# Designing a minibinder against a YigZ family protein

Our target is a YigZ family protein from Mycoplasmatota.

Target sequence: MNYIAYDEYIEKKSKFIGLKYIIKSKDNVEYIIKKLWEEHKKARHIVYAYIIGNEQNYTGSYNEDREPNGTAAKPMYNLLLKKKMFNTLVVVVRYFGGTKLGAGKLLRAYIKAYKSFI

Starting binder sequence: EPTEPSTAEQALAQLRRARGGTPISVGIAFWYAFQVGGVSREELRALAEASLDDPRPDVRNIARRNLRRLAQ

In silico complex, binder last:
């Protein structure tokens, strides 16, 4: 499975890579995340959020992948719901650049990696 | 996948190889080349300019971002 949108952002030497996928099932999500970890073994975090179904009957989840709760995946999940982006997975792959970001800057850096396609 | 280079020479060799790979790998290889220090600006610009004609829009966008970074 291949992504349909790509963006990236650099903040204080950390790199954030945003990816969007069309999905039909949770099995697609599991496969994509597994392949991303296999490809990006040196990534610090792979965070994601998805929803599947339609407005009347959907399921979804998000994974912060050890980022502080509410800084990365949860905002992505909330945006997917607000914009009714069903059958969509959004992922951000983060490489750590050696400089810590405060919580506000971290949230904004993640948003800049996906705002062009959510 | 690009890995953290120890020298500017390793970073450039890795970047040249990565251009045949995925857009993600291209972006990471450029990022490592800036991180390691000592990489020739002229060589980075040439590699980024060569990527402006890549058939993949994401690679062209990566090229433009890196050219902008080099202009600063």
């Amino acid at each position: 499975m291949n992504y349909i949108a790509y963006d990236e952002y650099i903040e204080k030497k950390s790199k954030f890579i945003g990816l969007k996928y069309i999905i039909k099932s949770k099995d697609n999500v599991e496969y994509i995340i597994k392949k991303l970890w296999e490809e990006h073994k040196k990534a610090r975090h792979i965070v994601y959020a998805y929803i599947i179904g339609n407005e009347q009957n959907y399921t979804g989840s998000y994974n912060e992948d050890r980022e502080p709760n509410g800084t990365a995946a949860k905002p992505m999940y909330n945006l997917l719901l607000k914009k009714k982006m069903f059958n969509t997975l959004v992922v951000v792959v983060r490489y750590f650049g050696g400089t810590k970001l405060g919580a506000g800057k971290l949230l904004r850096a993640y948003i800049k990696a996906y705002k062009s396609f959510i | 996948e690009p890995t953290e280079p120890s020298t500017a020479e390793q970073a450039l060799a890795q970047l040249r190889r990565a251009r045949g790979g995925t857009p993600i790998s291209v972006g990471i290889a450029f990022w490592y080349a800036f991180q390691v220090g000592g990489v020739s600006r002229e060589e980075l610009r040439a590699l980024a300019e060569a990527s402006l004609d890549d058939p993949r829009p994401d690679v062209r966008n990566i090229a433009r971002r890196n050219l902008r970074r080099l202009a600063q």

All the structures here are computed, and every effect on binding is an estimate that no experiment has tested.

## Helix 2 and the loops before it

We begin with P23V/G27E/R45M. In the binder's helix 2, P23 grazes target Y3 and Y6, and G27 grazes target Y6, E8 and K15; R45, in helix 3, has no lasting contact. The variant is predicted to destabilize the complex severely, so the starting design remains the current lead. No reliable binding arrangement emerges. Glutamate beside target E8 could bring crowding and repulsion, but we cannot separate the three mutations.

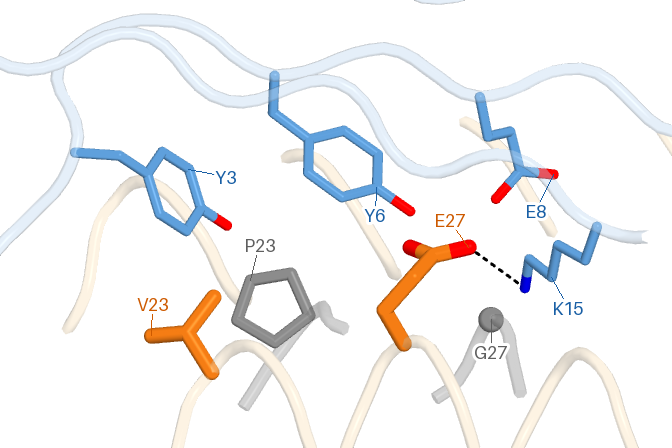
G27E and P23V near target Y3, Y6, E8 and K15, with old side chains gray, new ones orange and target residues blue. In every panel, a dashed line is a polar contact in that particular model; the text goes by what most predictions agree on, which may be fewer bonds.

Now take G21R, at a binder loop glycine with no regular partner on the target. Predicted affinity is essentially unchanged, and we keep glycine. Arginine finds no partner either, which probably explains the indifference.

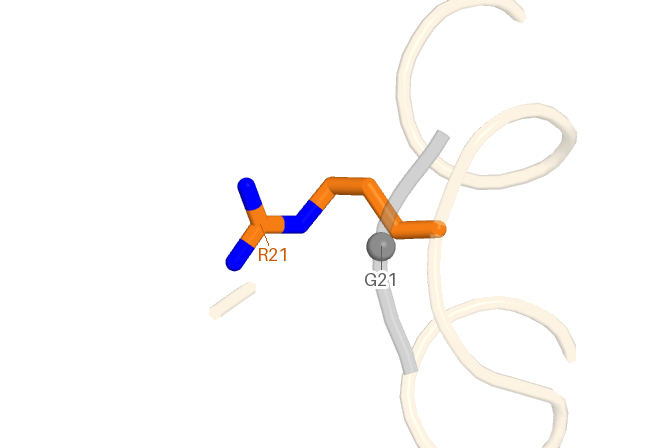
G21R, with no target residue close enough to be drawn.

E1S/T22R changes two binder loop residues. E1 rests against target E39 and hydrogen-bonds to the backbone of H40, while T22 only brushes E39. We expect about the same affinity, and the current lead stays. R22 forms a salt bridge with target E39, but S1 hardly reaches the target, and binder D58 loses its hydrogen bond to target Y3. These changes may cancel.

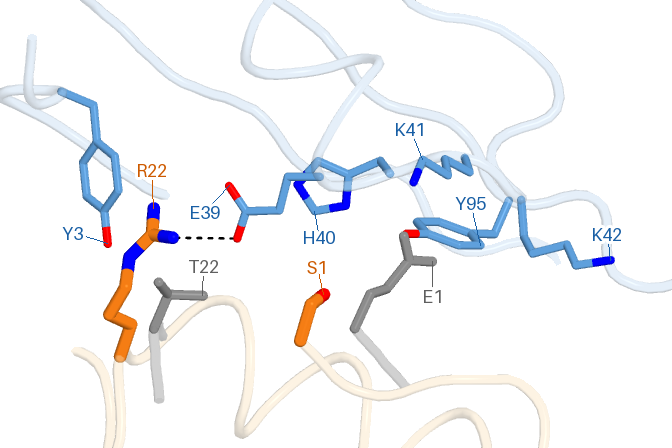
E1S/T22R with target Y3, E39, H40, K41, K42 and Y95.

E1V/W31L replaces that same E1 along with W31 in helix 2. The tryptophan nestles among target I10, K13, S14, K15, Y95 and F96, hydrogen-bonding to the backbone of K13. The result is a large predicted loss, and the binder cannot be placed reliably. Leucine offers neither the broad ring nor its hydrogen-bond donor, a plausible cause, although E1V may contribute.

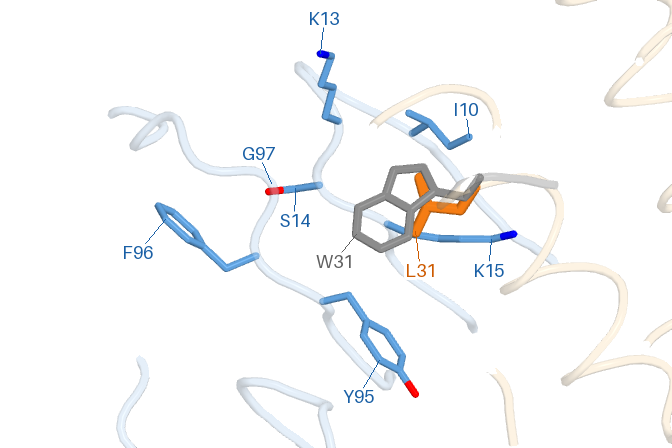
W31L among target I10, K13, S14, K15, Y95, F96 and G97.

## Where helices 2 and 4 meet the target's strands

Over in binder helix 4, I62K replaces an isoleucine that lies against target Y6. This variant is expected to be a much weaker binder. We have no trustworthy structure to inspect, but the tyrosine ring likely suits a branched hydrophobic neighbor better than a flexible, charged one.

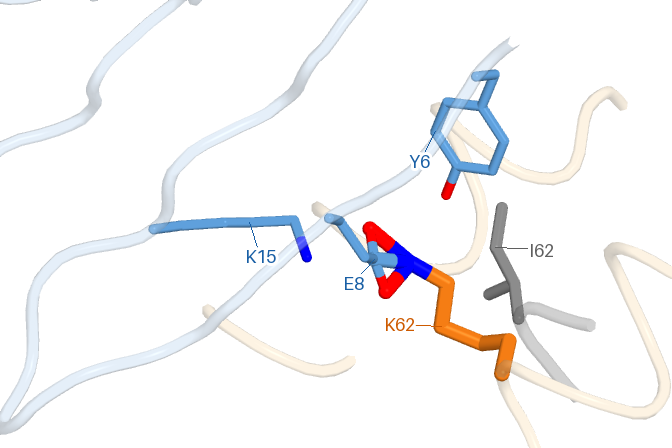
I62K beside target Y6, E8 and K15.

Back in helix 2, consider G27Y/I28M. G27 sits lightly against target Y6, E8 and K15, and I28 contacts target I17 and Y95. Together the mutations are expected to reduce affinity sharply, leaving the binding geometry uncertain. A ring may not fit where glycine sits, though methionine could share the blame.

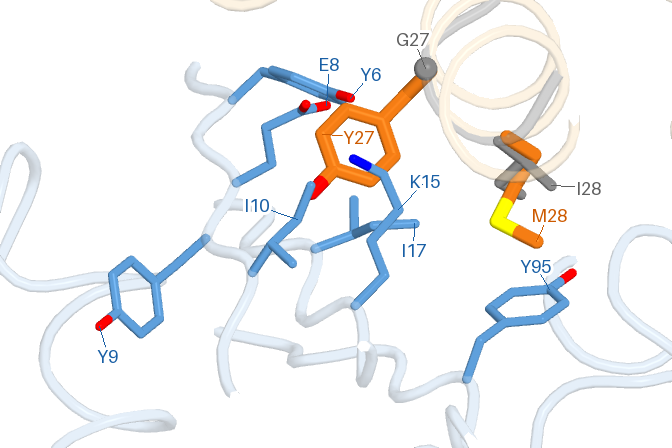
G27Y/I28M laid onto the earlier design's pose, near target Y6, E8, K15, I17 and Y95.

E1D/R65A shortens the binder residue beside target E39 and H40, and replaces a helix 4 arginine that salt-bridges to target D7 and leans on E8. The variant is predicted to bind more weakly, so we still hold the starting design. Its contacts are unresolved, but alanine cannot make that salt bridge, which may account for the loss.

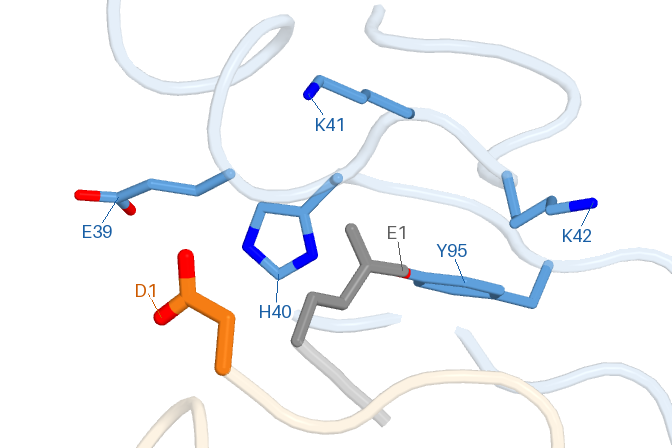
E1D with target E39, H40, K41, K42 and Y95.

E1Q/G27S revisits binder E1, beside target E39 and H40, and binder G27, facing target Y6, E8 and K15. The pair is predicted to stabilize the complex and becomes the current lead. Q1 stays against E39 without the backbone bond to H40, while S27 hydrogen-bonds to Y6, E8 and K15. A small hydroxyl that both donates and accepts hydrogen bonds seems well matched to this polar spot, though serine is not tested alone.

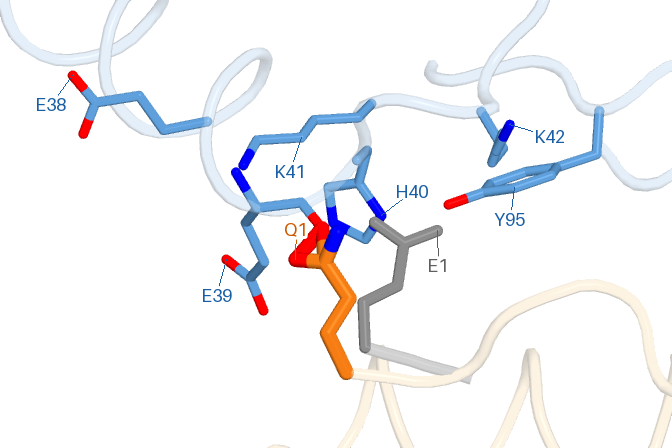
E1Q with target E38, E39, H40, K41, K42 and Y95.

On that background comes I28V/P57I. Binder I28 touches target I17 and Y95; P57, in helix 4, makes no persistent contact. We get a predicted gain and carry both mutations forward. V28 retains only Y95, I57 finds no steady partner, and binder I24 loses its contact with target Y6. The contacts do not explain this improvement.

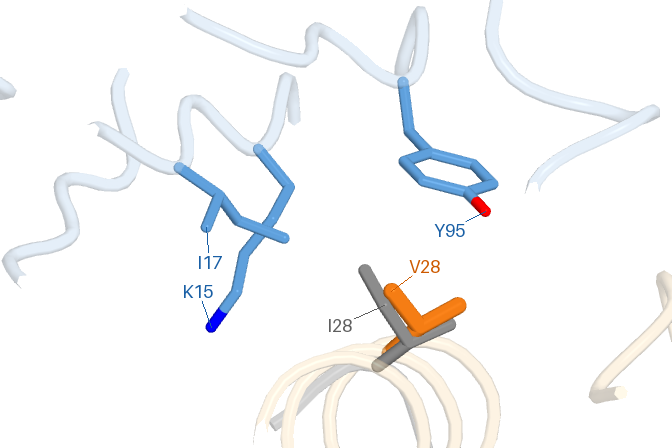
I28V beside target K15, I17 and Y95.

Next is P23D/Q35P/D58R. In helix 2, P23 skims target Y3 and Y6, and Q35 skims target K13 and G97. In helix 4, D58 lies against both tyrosines and hydrogen-bonds to Y3. The predicted loss is large, and we keep none of these mutations.

D23 now touches and hydrogen-bonds to Y3, R58 touches it without bonding, and P35 has no lasting contact. Binder Q1 even gains a bond to the target's H40 backbone, and W31 a contact with target S14. Perhaps proline strains the helix, or the charge reversal at 58 outweighs those additions.

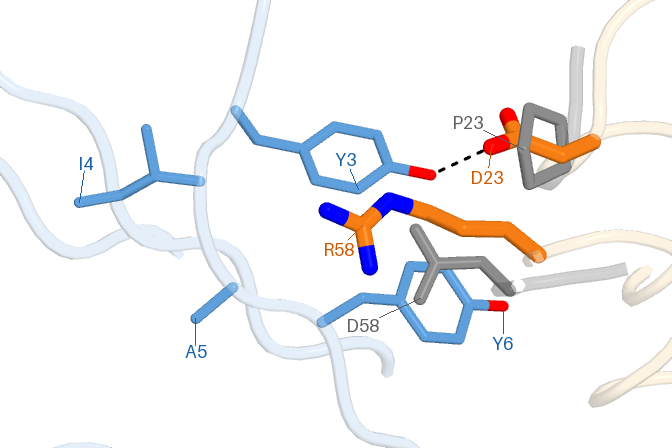
D58R and P23D near target Y3, I4, A5 and Y6.

What about S27W, replacing the binder serine that hydrogen-bonds to target Y6, E8 and K15? It is expected to reduce affinity greatly, so serine stays. No dependable complex emerges. Tryptophan gives up the hydroxyl and is probably too bulky for the space between helix and strands.

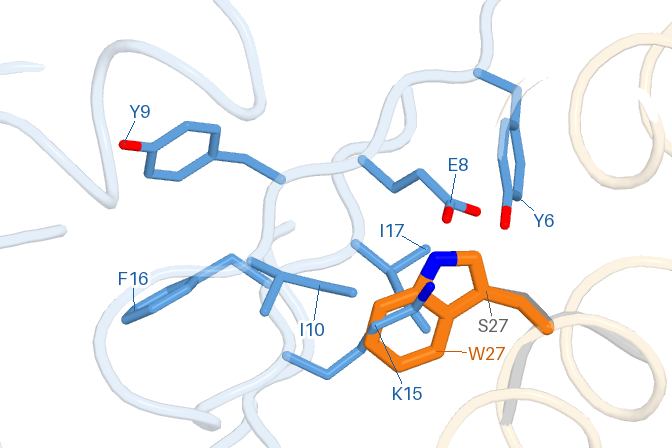
S27W laid onto the earlier design's pose, near target Y6, E8, I10, K15 and I17.

## The binder's loops and the target's H40 region

In Q1D/G37E/S51T, only binder Q1 starts with a steady partner, target E39; G37 sits in a loop and S51 in helix 3. The combination is expected to enhance affinity, and it becomes the current lead. D1 keeps E39 and hydrogen-bonds to the target's K41 backbone, while binder P23 settles against target Y6. These contacts may help, though no mutation is isolated. Aspartate's acceptance here also points toward R65A as the trouble in E1D/R65A.

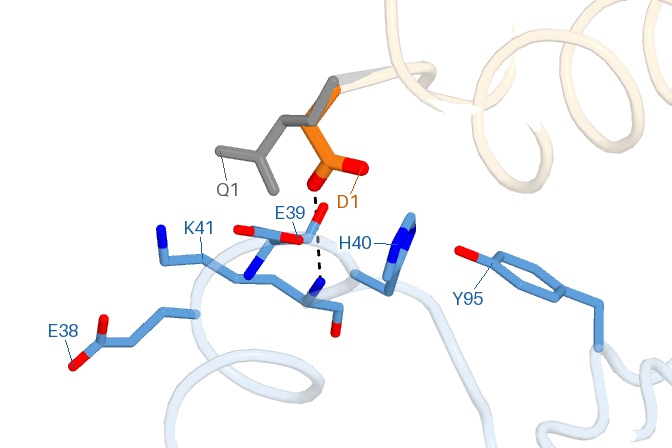
Q1D with target E38, E39, H40, K41 and Y95.

T22S removes a methyl group from a binder loop residue in glancing contact with target E39 and H40. This variant is predicted to bind more tightly, and we adopt it. S22 merely brushes H40, so the contacts offer no clear reason.

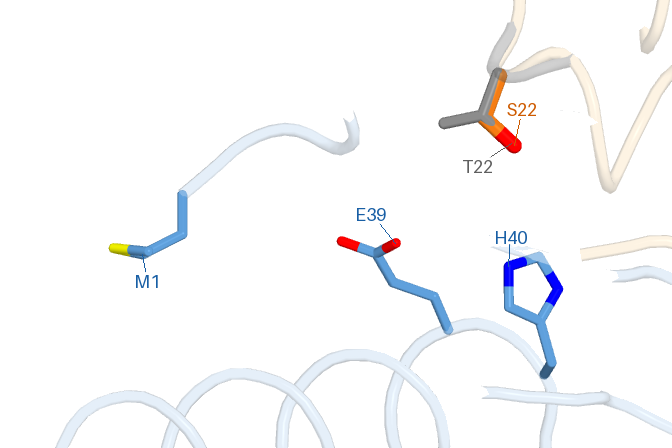
T22S near target M1, E39 and H40.

## Helix 2 over the target's K15 and I17

V28I/Q35N restores isoleucine where binder V28 meets target Y95, and shortens Q35, which now has no regular contact. It is predicted to destabilize the complex, and the current lead stands. I28 reaches target K15, I17 and Y95, and N35 grazes target K13. Notice that broader contact need not mean a better fit. Both comparisons are consistent with a preference for valine over isoleucine, but each includes another mutation.

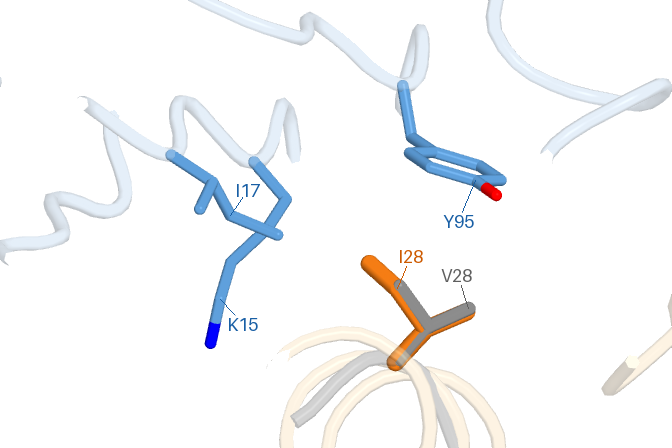
V28I beside target K15, I17 and Y95.

Now consider D1I/I24S. Binder D1 touches target E39 and bonds to the K41 backbone, while I24, in helix 2, sits against target I17, L19 and H40. We expect a weaker binder and set it aside. I1 touches E39 and H40 without that bond, and S24 only skims target Y6, I17 and H40. Binder T3, W31 and D58 also lose packing against target K42, G97 and Y3, respectively. Uncovering the hydrophobic I17 and L19 is a likely cost, alongside the missing bond.

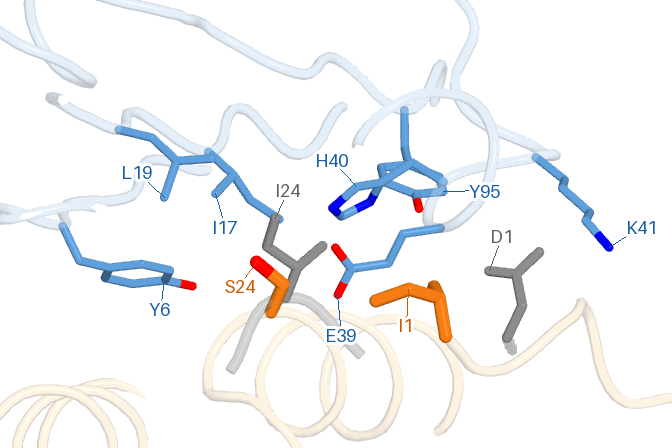
D1I/I24S with target Y6, I17, L19, E39, H40 and K41.

D1N/S27D changes the same D1 together with binder S27, which at this point hydrogen-bonds to target E8 and K15. Here we see a large predicted loss. N1 rests on target E39 and bonds to its backbone. D27 hydrogen-bonds to target Y6, salt-bridges to K15 and presses against both and I17, but it also lies close to the negative E8. Elsewhere, binder R65 gains a salt bridge with E8, and W31 loses target G97. Repulsion and the cost of burying a charge may outweigh the new bonds.

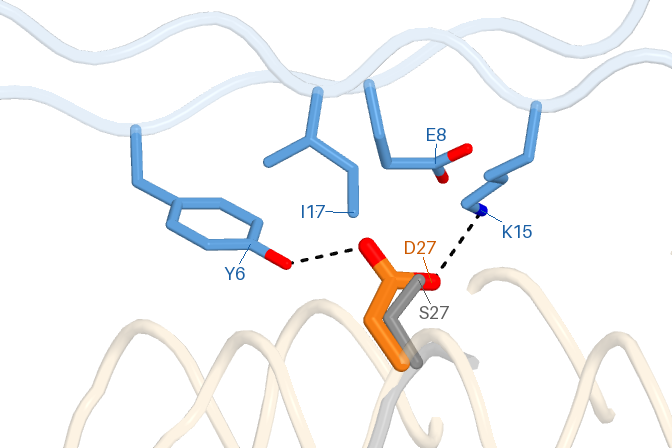
S27D among target Y6, E8, K15 and I17.

P23V/S27R/V28I falls entirely within helix 2. P23 lies against target Y3 and Y6, S27 bonds to target E8 and K15, and V28 meets target Y95. The variant is predicted to bind far more weakly, with no credible placement on the target. Arginine might complement E8 in charge, but it is probably too long; the other mutations may also matter.

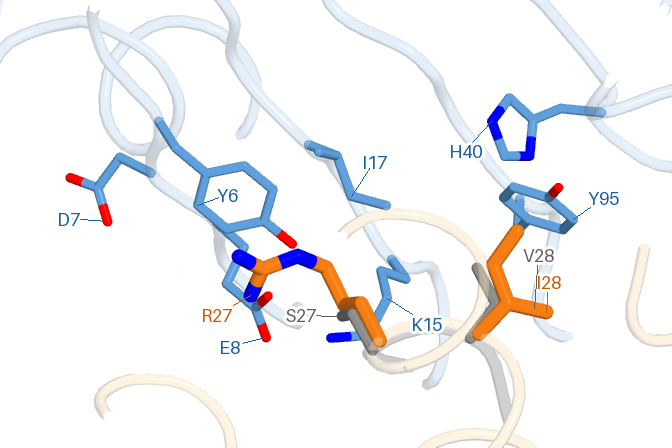
S27R and V28I laid onto the earlier design's pose, near target Y6, E8, K15, I17 and Y95.

S27Y alone exchanges the serine bonded to target E8 and K15 for another hydroxyl-bearing residue. It is expected to be a far weaker binder, and we retain serine. Its contacts cannot be read with confidence, but the result suggests that a hydroxyl suits this site only on a small side chain.

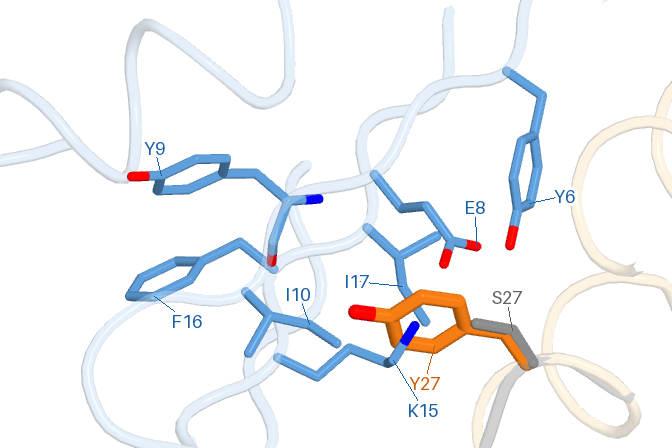
S27Y laid onto the earlier design's pose, near target Y6, E8, I10, K15 and I17.

## The interface as a whole

The best design is the one we reach with T22S. Relative to the start it carries E1D/T22S/G27S/I28V/G37E/S51T/P57I, and it is predicted to bind much more tightly, through a confidently modeled interface.

Final binder sequence: DPTEPSTAEQALAQLRRARGGSPISVSVAFWYAFQVEGVSREELRALAEATLDDPRIDVRNIARRNLRRLAQ

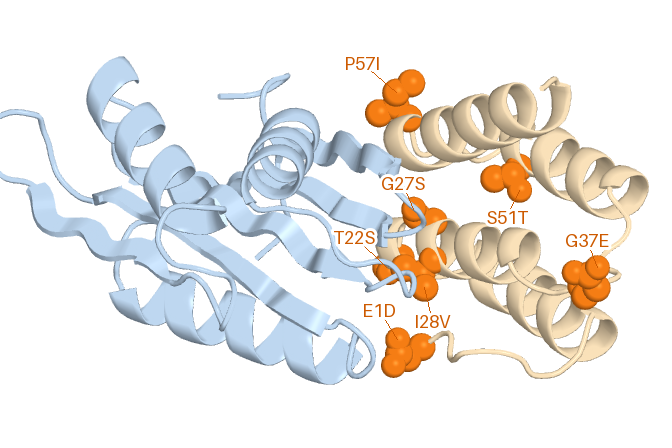
The final complex, with the target pale blue, the binder pale orange and side chains that differ from the start as orange spheres.

So what does this target want? In binder helix 2, the predictions favor a broad aromatic W31 against the target's I10, K13, K15 and Y95 to G97, and a hydrophobic I24 over target I17 and L19, although neither is mutated alone. They favor a small, neutral hydrogen-bonding residue at 27, serine, beside target E8 and K15. Compact P23 and V28 complete this face against the target's tyrosines.

In helix 4, they favor hydrophobic I62 on target Y6 and, less certainly, D58 bonding to target Y3 and a positive R65 pairing with target D7. Binder position 1 appears more permissive, with aspartate reaching the target's K41 backbone. The changes to avoid, on these predictions, are bulk or charge at 27, lysine at 62, and probably smaller side chains at 24, 31 and 65 or a new proline in helix 2.